Mutational analysis of an antibody Fv directed against FKBP1A

The binder covered a surface of the peptidyl-prolyl cis-trans isomerase FKBP1A made up of an aromatic pocket, an adjoining isoleucine-bearing loop and a rim of lysine, arginine and acidic residues. All structures and binding outcomes were computed with a model, and none was measured.

Target sequence: MGVQVETITEGDGRTFPKKGQTVVVHYVGSLENGKKFDSSRDRNKPFKFIIGRCEVIRGWEEGVAQMSVGQRARLTCSPDFAYGATGHPGIIPPNATLTFDVELLRLE

Starting Fv: VH: EVTLKESGPALVKPTQTLTLTCTFSGFSLKDFPTEDGWIRQPPGKALEWLANIYSDGDKDYNPSLKNRLTISKDTSKNQVVLTMTNMDPVDTATYYCARASFRILDVWGQGTMVTVSS VL: DIQMTQSPSSLSASVGDRVTITCLASEDIDDDLAWYQQKPGKAPKLLIYAADNLFSGVPSRFSGSGSGTDYTLTISSLQPEDFATYYCQQYLSPVFTFGGGTKVEIK

Predicted starting complex, target first:
């Protein structure tokens, strides 16, 4: 239950996101069967959000907060840390576990 | 439930600037990531994408039209606005706003017909 | 820009026929492909996303297949309400592009 963070590439180990900072990432999101449903890498444009403002799913709020700058990690988000029983109509099934390959590029 | 509605003039004269507004309701803060955009369709012709604006405020434009297009978002009014300069009769089309969830255009407005003529 | 070439541009078919429509991308689009149905005077409706995922509420007679550059929409048994124009669209690139459309007409 929750979010599991599995390191793919180590970050600096000391620069971590703090509430209110702009976080800049690349990511690829996949369903449990491995099928991609979203990717910032495909559009070649990093994604930005302000951590601590619930602009993203809970798995990202908690998972990305554990990452240091330069880290690339696999985040496995249980449904309650993602889109829950509702899912996202037509795209994310109800009660879906989601996997994200996330790279923390920088903080702003 | 998210719904989108286009509004703007039905008739525009050549060289004028077109301004279209998309008003959305049933707004969901859980959509991640989302985009809002515009697509047009001349009578009897194919769909042509015009522009998107992202949740973080970044924008993408159809390269063949980018010098004529501006897209913006007013979150206080739940509106996305498209401006297209130097209108020409060839720009006569139905203009749709649409939302993309995970880059997939899953919700479309009903469309608004814009005629460009003298 | 990633160009989408759709064929045929039109076809005539009878109720009950199996219909296939093809879409060729100018480069690998990694299954980032959607199919839309549009009836005259109406907005397009999403049928298929990610090449082969059926959108919610779409009848099971619709299916998508393909990978890389070559994609196909299939209607297994054409119904009267399926006479419409169909569009493919890639969403890999920030610049969305649509196919030219395939008009499915009654024979």
């Amino acid at each position: 239950m929750g979010v599991q963070v599995e390191t793919i590439t180590e970050g600096d180990g000391r620069t971590f996101p703090k509430k209110g900072q702009t976080v800049v990432v690349h990511y690829v999101g996949s369903l449990e069967n491995g099928k991609k449903f979203d990717s910032s890498r495909d559009r070649n444009k990093p994604f930005k959000f302000i951590i601590g403002r619930c602009e993203v799913i809970r798995g990202w709020e908690e998972g990305v907060a554990q990452m240091s700058v330069g880290q690339r990690a696999r985040l496995t988000c249980s449904p309650d840390f993602a889109y829950g029983a509702t899912g996202h109509p037509g795209i994310i099934p109800p009660n879906a576990t989601l996997t994200f390959d996330v790279e923390l590029l920088r903080l702003e | 439930e998210v719904t989108l509605k286009e509004s703007g003039p039905a008739l525009v004269k050549p060289t004028q600037t077109l301004t279209l507004t998309c008003t959305f309701s049933g707004f969901s803060l859980k959509d991640f990531p989302t985009e809002d955009g515009w697509i047009r369709q001349p009578p009897g012709k194919a769909l042509e994408w015009l522009a998107n604006i992202y949740s973080d405020g970044d924008k993408d434009y159809n390269p063949s039209l980018k010098n004529r297009l501006t897209i913006s978002k007013d979150t206080s009014k739940n509106q996305v606005v498209l401006t297209m300069t130097n209108m020409d009769p060839v720009d006569t089309a139905t203009y749709y706003c649409a939302r993309a969830s995970f880059r997939i255009l899953d919700v479309w407005g009903q469309g608004t017909m814009v005629t460009v003529s003298s | 820009d990633i160009q989408m070439t759709q064929s045929p541009s039109s076809l005539s078919a009878s109720v009950g026929d199996r219909v296939t429509i093809t879409c060729l991308a100018s480069e690998d689009i990694d299954d980032d492909l959607a199919w839309y149905q549009q009836k005259p005077g109406k907005a397009p409706k999403l049928l298929i996303y990610a090449a082969d995922n059926l959108f919610s509420g779409v009848p099971s007679r619709f299916s998508g297949s393909g990978s890389g550059t070559d994609y196909t929409l299939t209607i297994s048994s054409l119904q009267p309400e399926d006479f419409a124009t169909y569009y493919c669209q890639q969403y890999l690139s920030p610049v969305f592009t649509f196919g030219g459309g395939t008009k499915v007409e009654i024979k």

Residues were numbered sequentially along each chain, not by an antibody scheme. Binder residues carry the prefix VH or VL, and all others belong to the target. Each candidate was built on, and compared with, the best design up to that point, termed the parent sequence.

1. Predicted binding after VH T34D + VL N53D was far better than that of the parent sequence. In CDR-L2, VL N53 had rested against K35, and the similarly sized aspartate turned this contact into a salt bridge. VH position 34, in CDR-H1, made no stable contact in either form, but nearby VH F32 gained packing with Y27 and a backbone-to-backbone hydrogen bond with E55, while VH D56 reached F47. Both charge pairing and a better seated CDR-H1 may have contributed. Both mutations were carried forward.

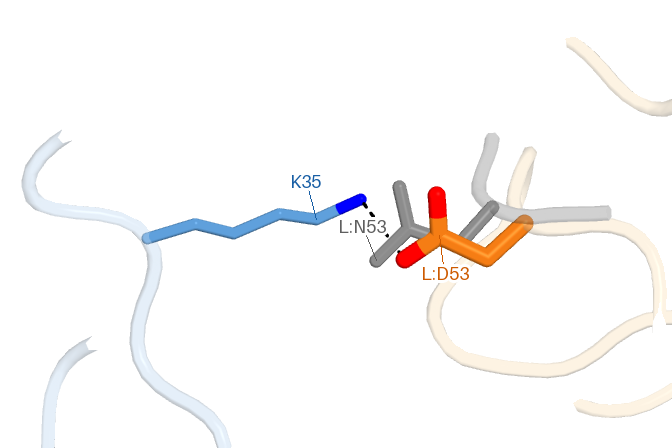
VL N53D beside K35, with the old side chain in gray, the new one in orange and the target in blue. These views use one predicted model apiece and draw its polar contacts as dashes; the text goes by what most predictions agree on, which may be fewer bonds.

2. VH D31Y + VL D30N was predicted to disfavor binding. The CDR-H1 tyrosine kept the contact with E55 and added C54. In CDR-L1, the neutral asparagine removed a like charge near D42 but gave up a salt bridge to K36. Contacts from VH Y54 to R43 and from VH D56 to the K48 backbone also disappeared, and these losses apparently outweighed the gains.

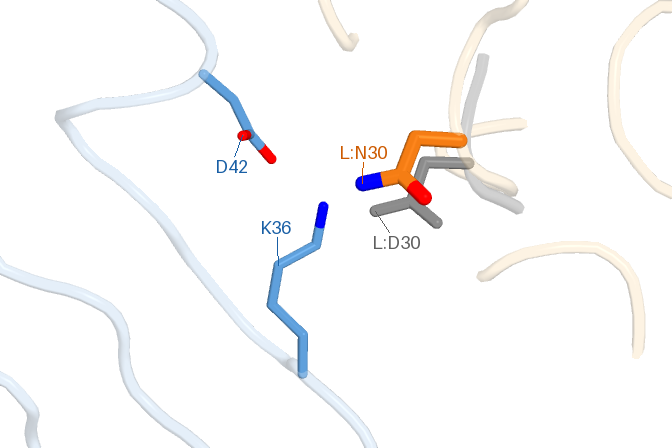
VL D30N with target K36 and D42.

3. The candidate VH P33W + VH D60Q was modelled as a looser binder than the parent sequence. The tryptophan exchanged the proline's contact with H88 for pocket residues Y27, W60, Y83 and F100, hydrogen bonding to Y83, while its neighbor VH F32 lost its hold on Y27 and E55. In CDR-H2, the glutamine forfeited a salt bridge to K45, although VH D56 formed one instead. The bulky indole may have competed with VH F32 for the pocket.

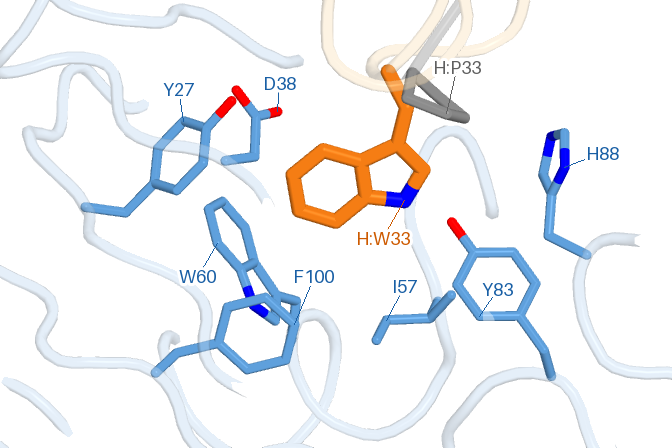
VH P33W among target residues including Y27, W60, Y83, H88 and F100.

4. Once VH D106S + VL D32T was introduced, the Fv became a weaker predicted binder. VH D106, in CDR-H3, had only grazed I91, whereas VL D32, in CDR-L1, had formed a salt bridge with K36 while lying near D42. Neither replacement engaged the target. CDR-H1 gained some pocket contacts but lost its hydrogen bond to E55. Removing the K36 interaction with nothing in its place was a plausible cost.

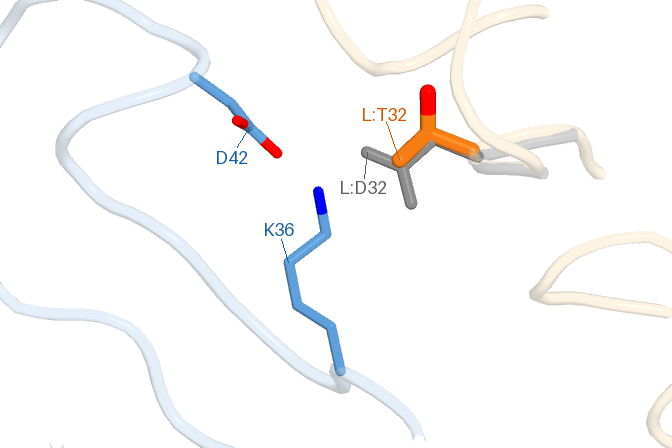
VL D32T with target K36 and D42.

5. Computed binding after VH K30R + VL D32W was better than that of the parent sequence. The tryptophan gave up the K36 salt bridge but lay across K36, F37, D38, S39 and D42, and it replaced the like-charge pairing with D42 by a hydrogen bond. In CDR-H1, arginine merely brushed E55, as lysine had. The broad indole face was therefore the likelier source of the gain, although it was not tested alone. Both mutations were retained.

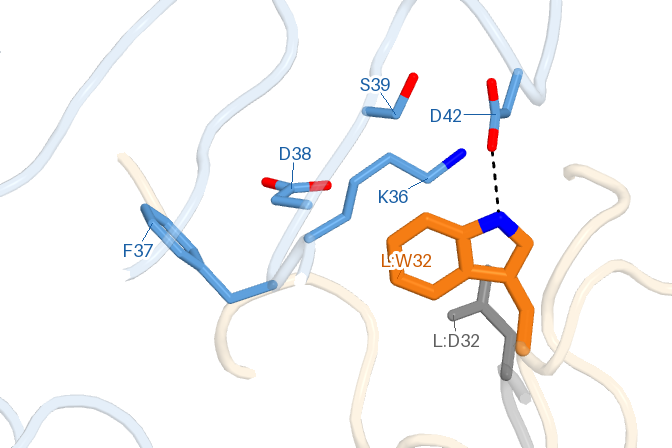
VL D32W with target K36, F37, D38, S39 and D42.

6. VH Y54G + VH S55D, within CDR-H2, strongly disfavored binding in the model. The tyrosine had leaned on K45 and the serine had lightly touched F47, and neither new residue held a contact. VH F32 also lost its interactions with F47 and E55. Replacing a large ring with flexible glycine may have unsettled both loops, and the added carboxylate found no partner on the target.

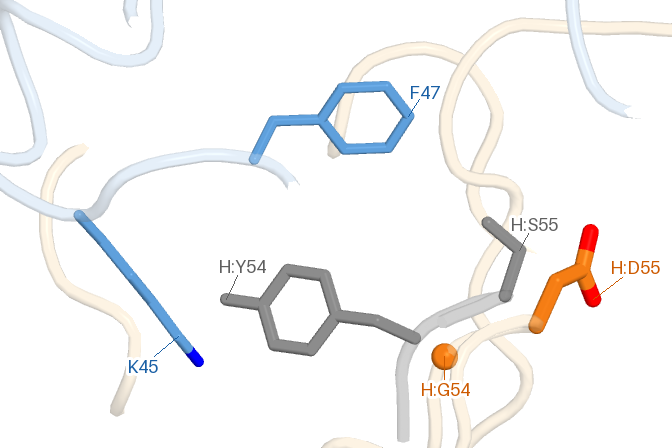
VH Y54G + VH S55D with target K45 and F47.

7. The candidate VL D52K + VL D53S was expected to bind more loosely than the parent sequence. Both CDR-L2 aspartates had formed salt bridges with K35. The serine offered only a hydrogen bond to that residue, and the new lysine made no lasting contact. This suggested that the positive charge of K35 was best met by an acidic patch.

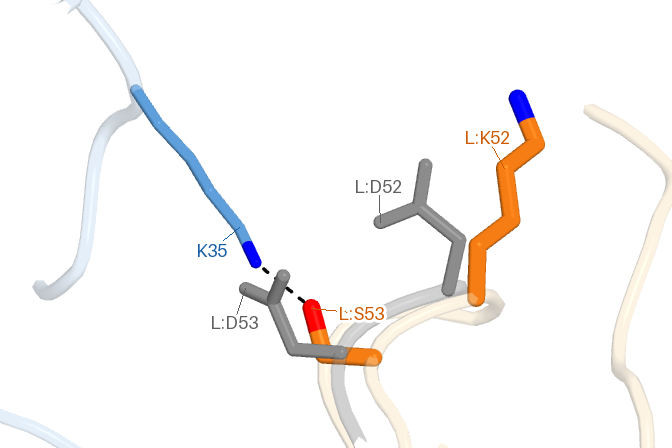
VL D52K + VL D53S with target K35.

8. With VH F32G + VL L92Y introduced, the Fv became a much weaker predicted binder. Glycine lost the phenylalanine's packing against Y27 and F47, along with the backbone hydrogen bond to E55. The VH P33 contact with H88 and the VH D60 salt bridge to K45 also went. In CDR-L3, tyrosine met D42 as leucine had, so the contacts pointed mainly to the missing ring at VH position 32.

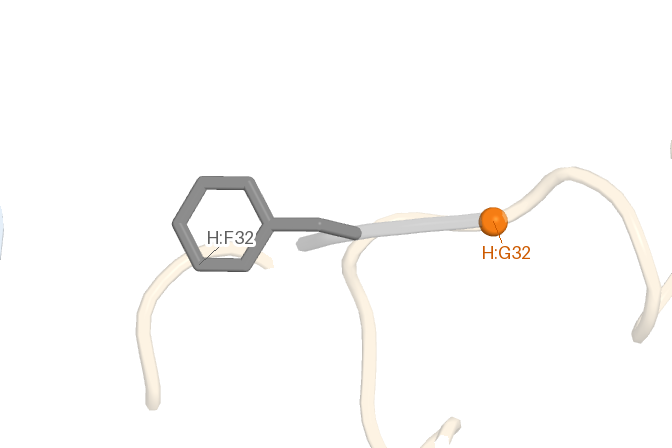
VH F32G, with the old binder laid onto the new pose and no target residue close enough to be drawn.

9. Modelled binding after VH F32N + VH R103M was worse than that of the parent sequence. In CDR-H3, methionine stayed against R43 and removed a positive charge from beside it. The small, polar asparagine, however, kept none of the contacts with Y27, F47 or E55, and VH P33 left H88. Any relief of repulsion seemed too small to offset the lost aromatic packing.

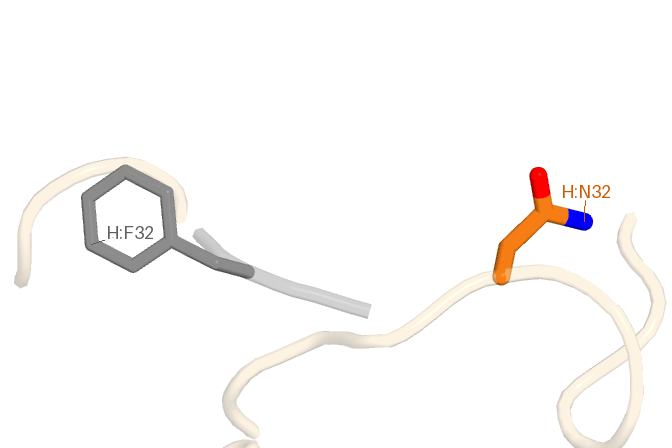
VH F32N, with the old binder superimposed on the new pose and no target residue near enough to be shown.

10. VH F32P + VL L92H was computed to disfavor binding strongly. Proline touched E55 and V56 rather than Y27 and F47, and the backbone hydrogen bond was absent, consistent with a rigid residue that has no amide hydrogen to donate. In CDR-L3, histidine only skimmed D42 and R43, where leucine had sat against D42. Either change could have contributed.

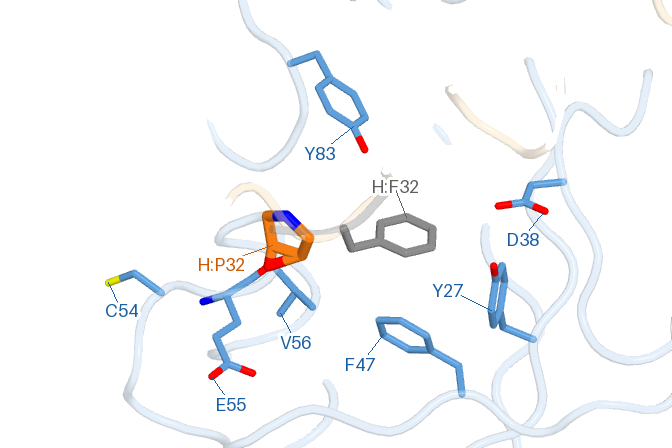
VH F32P among target residues including Y27, F47, E55 and V56.

11. The candidate VH F102M + VL S56R was predicted to bind far more loosely than the parent sequence. VH F102, in CDR-H3, had nestled among F37, D38, Y83, H88, I91 and I92. Methionine kept all of these except Y83, but CDR-H1 lost contacts with Y27, E55 and H88. In CDR-L2, arginine reached P89, where serine had grazed G90. A rigid ring may have been needed to brace the neighboring loop, although an effect of the arginine could not be excluded.

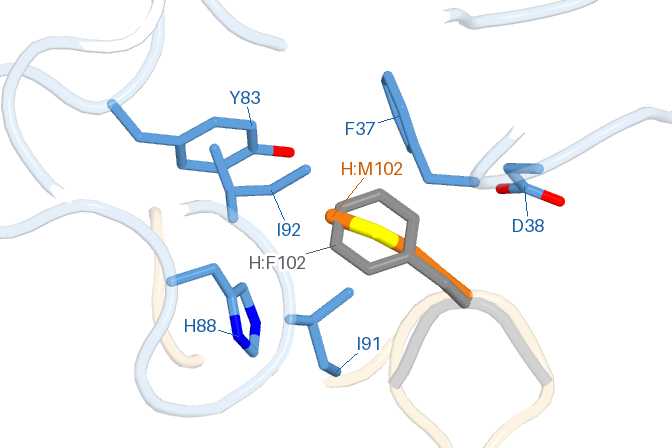
VH F102M with target F37, D38, Y83, H88, I91 and I92.

12. Once VL L92F + VL P94S was introduced into CDR-L3, the Fv became a weaker binder in the model. Phenylalanine preserved the contact with D42, but serine made only glancing contact with R43 and K45, against which proline had packed. VL W32 lost S39, while CDR-H2 gained packing with F47 and K45. The proline probably supplied both a nonpolar surface and a defined loop shape.

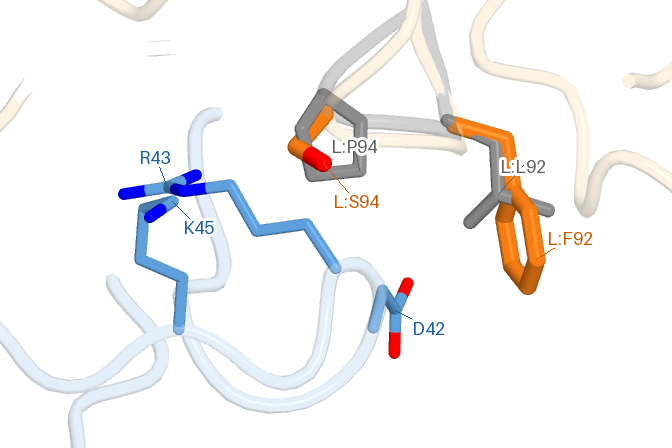
VL L92F + VL P94S with target D42, R43 and K45.

13. Predicted binding after VH F32G + VH R103Q was worse than that of the parent sequence. Glutamine stayed against R43 without the like charge, but glycine again surrendered Y27, F47 and E55 and scarcely reached Y83. The penalty was smaller than with the same glycine in candidate 8, suggesting that the accompanying mutation mattered, though not whether VH R103Q helped or VL L92Y hurt.

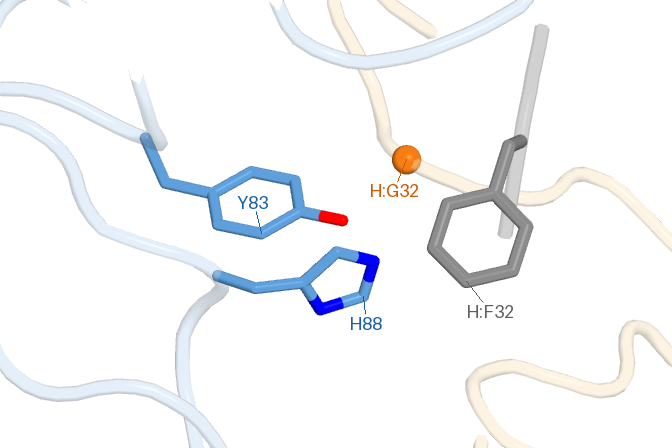
VH F32G with target Y83 and H88, the old binder laid onto the new pose.

14. VH D31K + VH S101A was predicted to favor binding. The CDR-H1 lysine lay against E55, as the aspartate had, and its positive charge may have suited that acidic neighbor better, although no salt bridge appeared. In CDR-H3, alanine lost the serine's hydrogen bond to H88 and only brushed H88 and I91. The contacts alone did not explain the gain. Both mutations were kept.

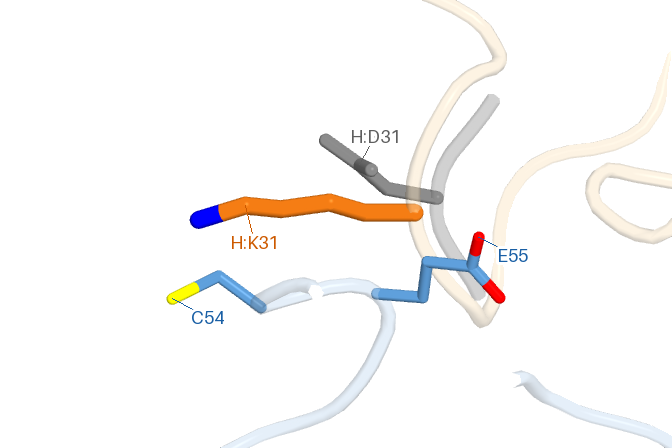
VH D31K with target C54 and E55.

15. The candidate VH F102V + VL A50W was computed to be a far looser binder than the parent sequence. The model could not place it reliably on the target, so no new contacts could be assigned. Valine may have been too short to fill the site between F37, Y83 and I91, and tryptophan may have crowded CDR-L2, where alanine had just reached K35.

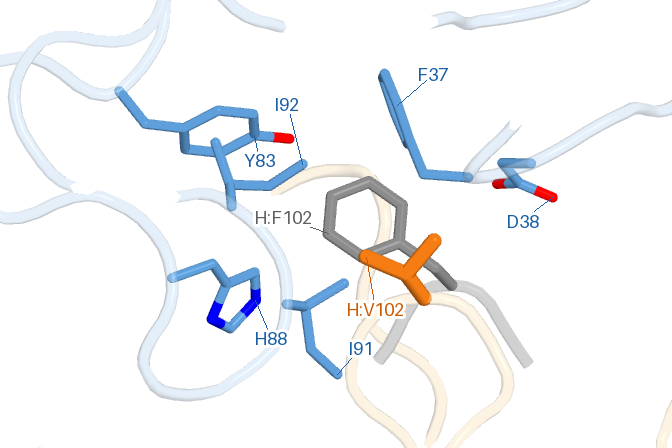
VH F102V with target F37, D38, Y83, H88, I91 and I92.

Candidate 14 was the best design overall, with a confidently modelled interface and far better predicted binding than the starting Fv. It carried VH K30R + VH D31K + VH T34D + VH S101A + VL D32W + VL N53D.

Final Fv: VH: EVTLKESGPALVKPTQTLTLTCTFSGFSLRKFPDEDGWIRQPPGKALEWLANIYSDGDKDYNPSLKNRLTISKDTSKNQVVLTMTNMDPVDTATYYCARAAFRILDVWGQGTMVTVSS VL: DIQMTQSPSSLSASVGDRVTITCLASEDIDDWLAWYQQKPGKAPKLLIYAADDLFSGVPSRFSGSGSGTDYTLTISSLQPEDFATYYCQQYLSPVFTFGGGTKVEIK

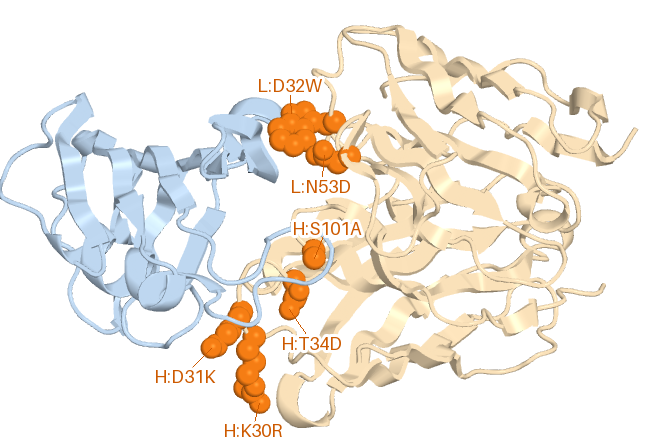
The final complex, with the target in pale blue, the binder in pale orange and side chains that differ from the start as orange spheres.

Taken together, the predictions favored an interface carried by aromatic side chains: VH F32 against Y27 and F47 with its backbone bonded to E55, VH F102 between F37, Y83 and the H88 to I92 loop, and VL W32 along K36 to D42. Around them, they favored acidic residues facing the target's lysines, namely VL D52 and VL D53 at K35, VL D30 at K36 and VH D60 at K45, with VH Y54 and VL P94 packing on the rim. A lysine near E55 was also part of a favored pair.

The predictions disfavored smaller or nonaromatic residues at VH positions 32 and 102, tryptophan at VH position 33, loss of the rings of VH Y54 or VL P94, and removal of a salt bridge without broad packing in its place. Because every candidate carried paired mutations, these preferences for single positions remained inferences.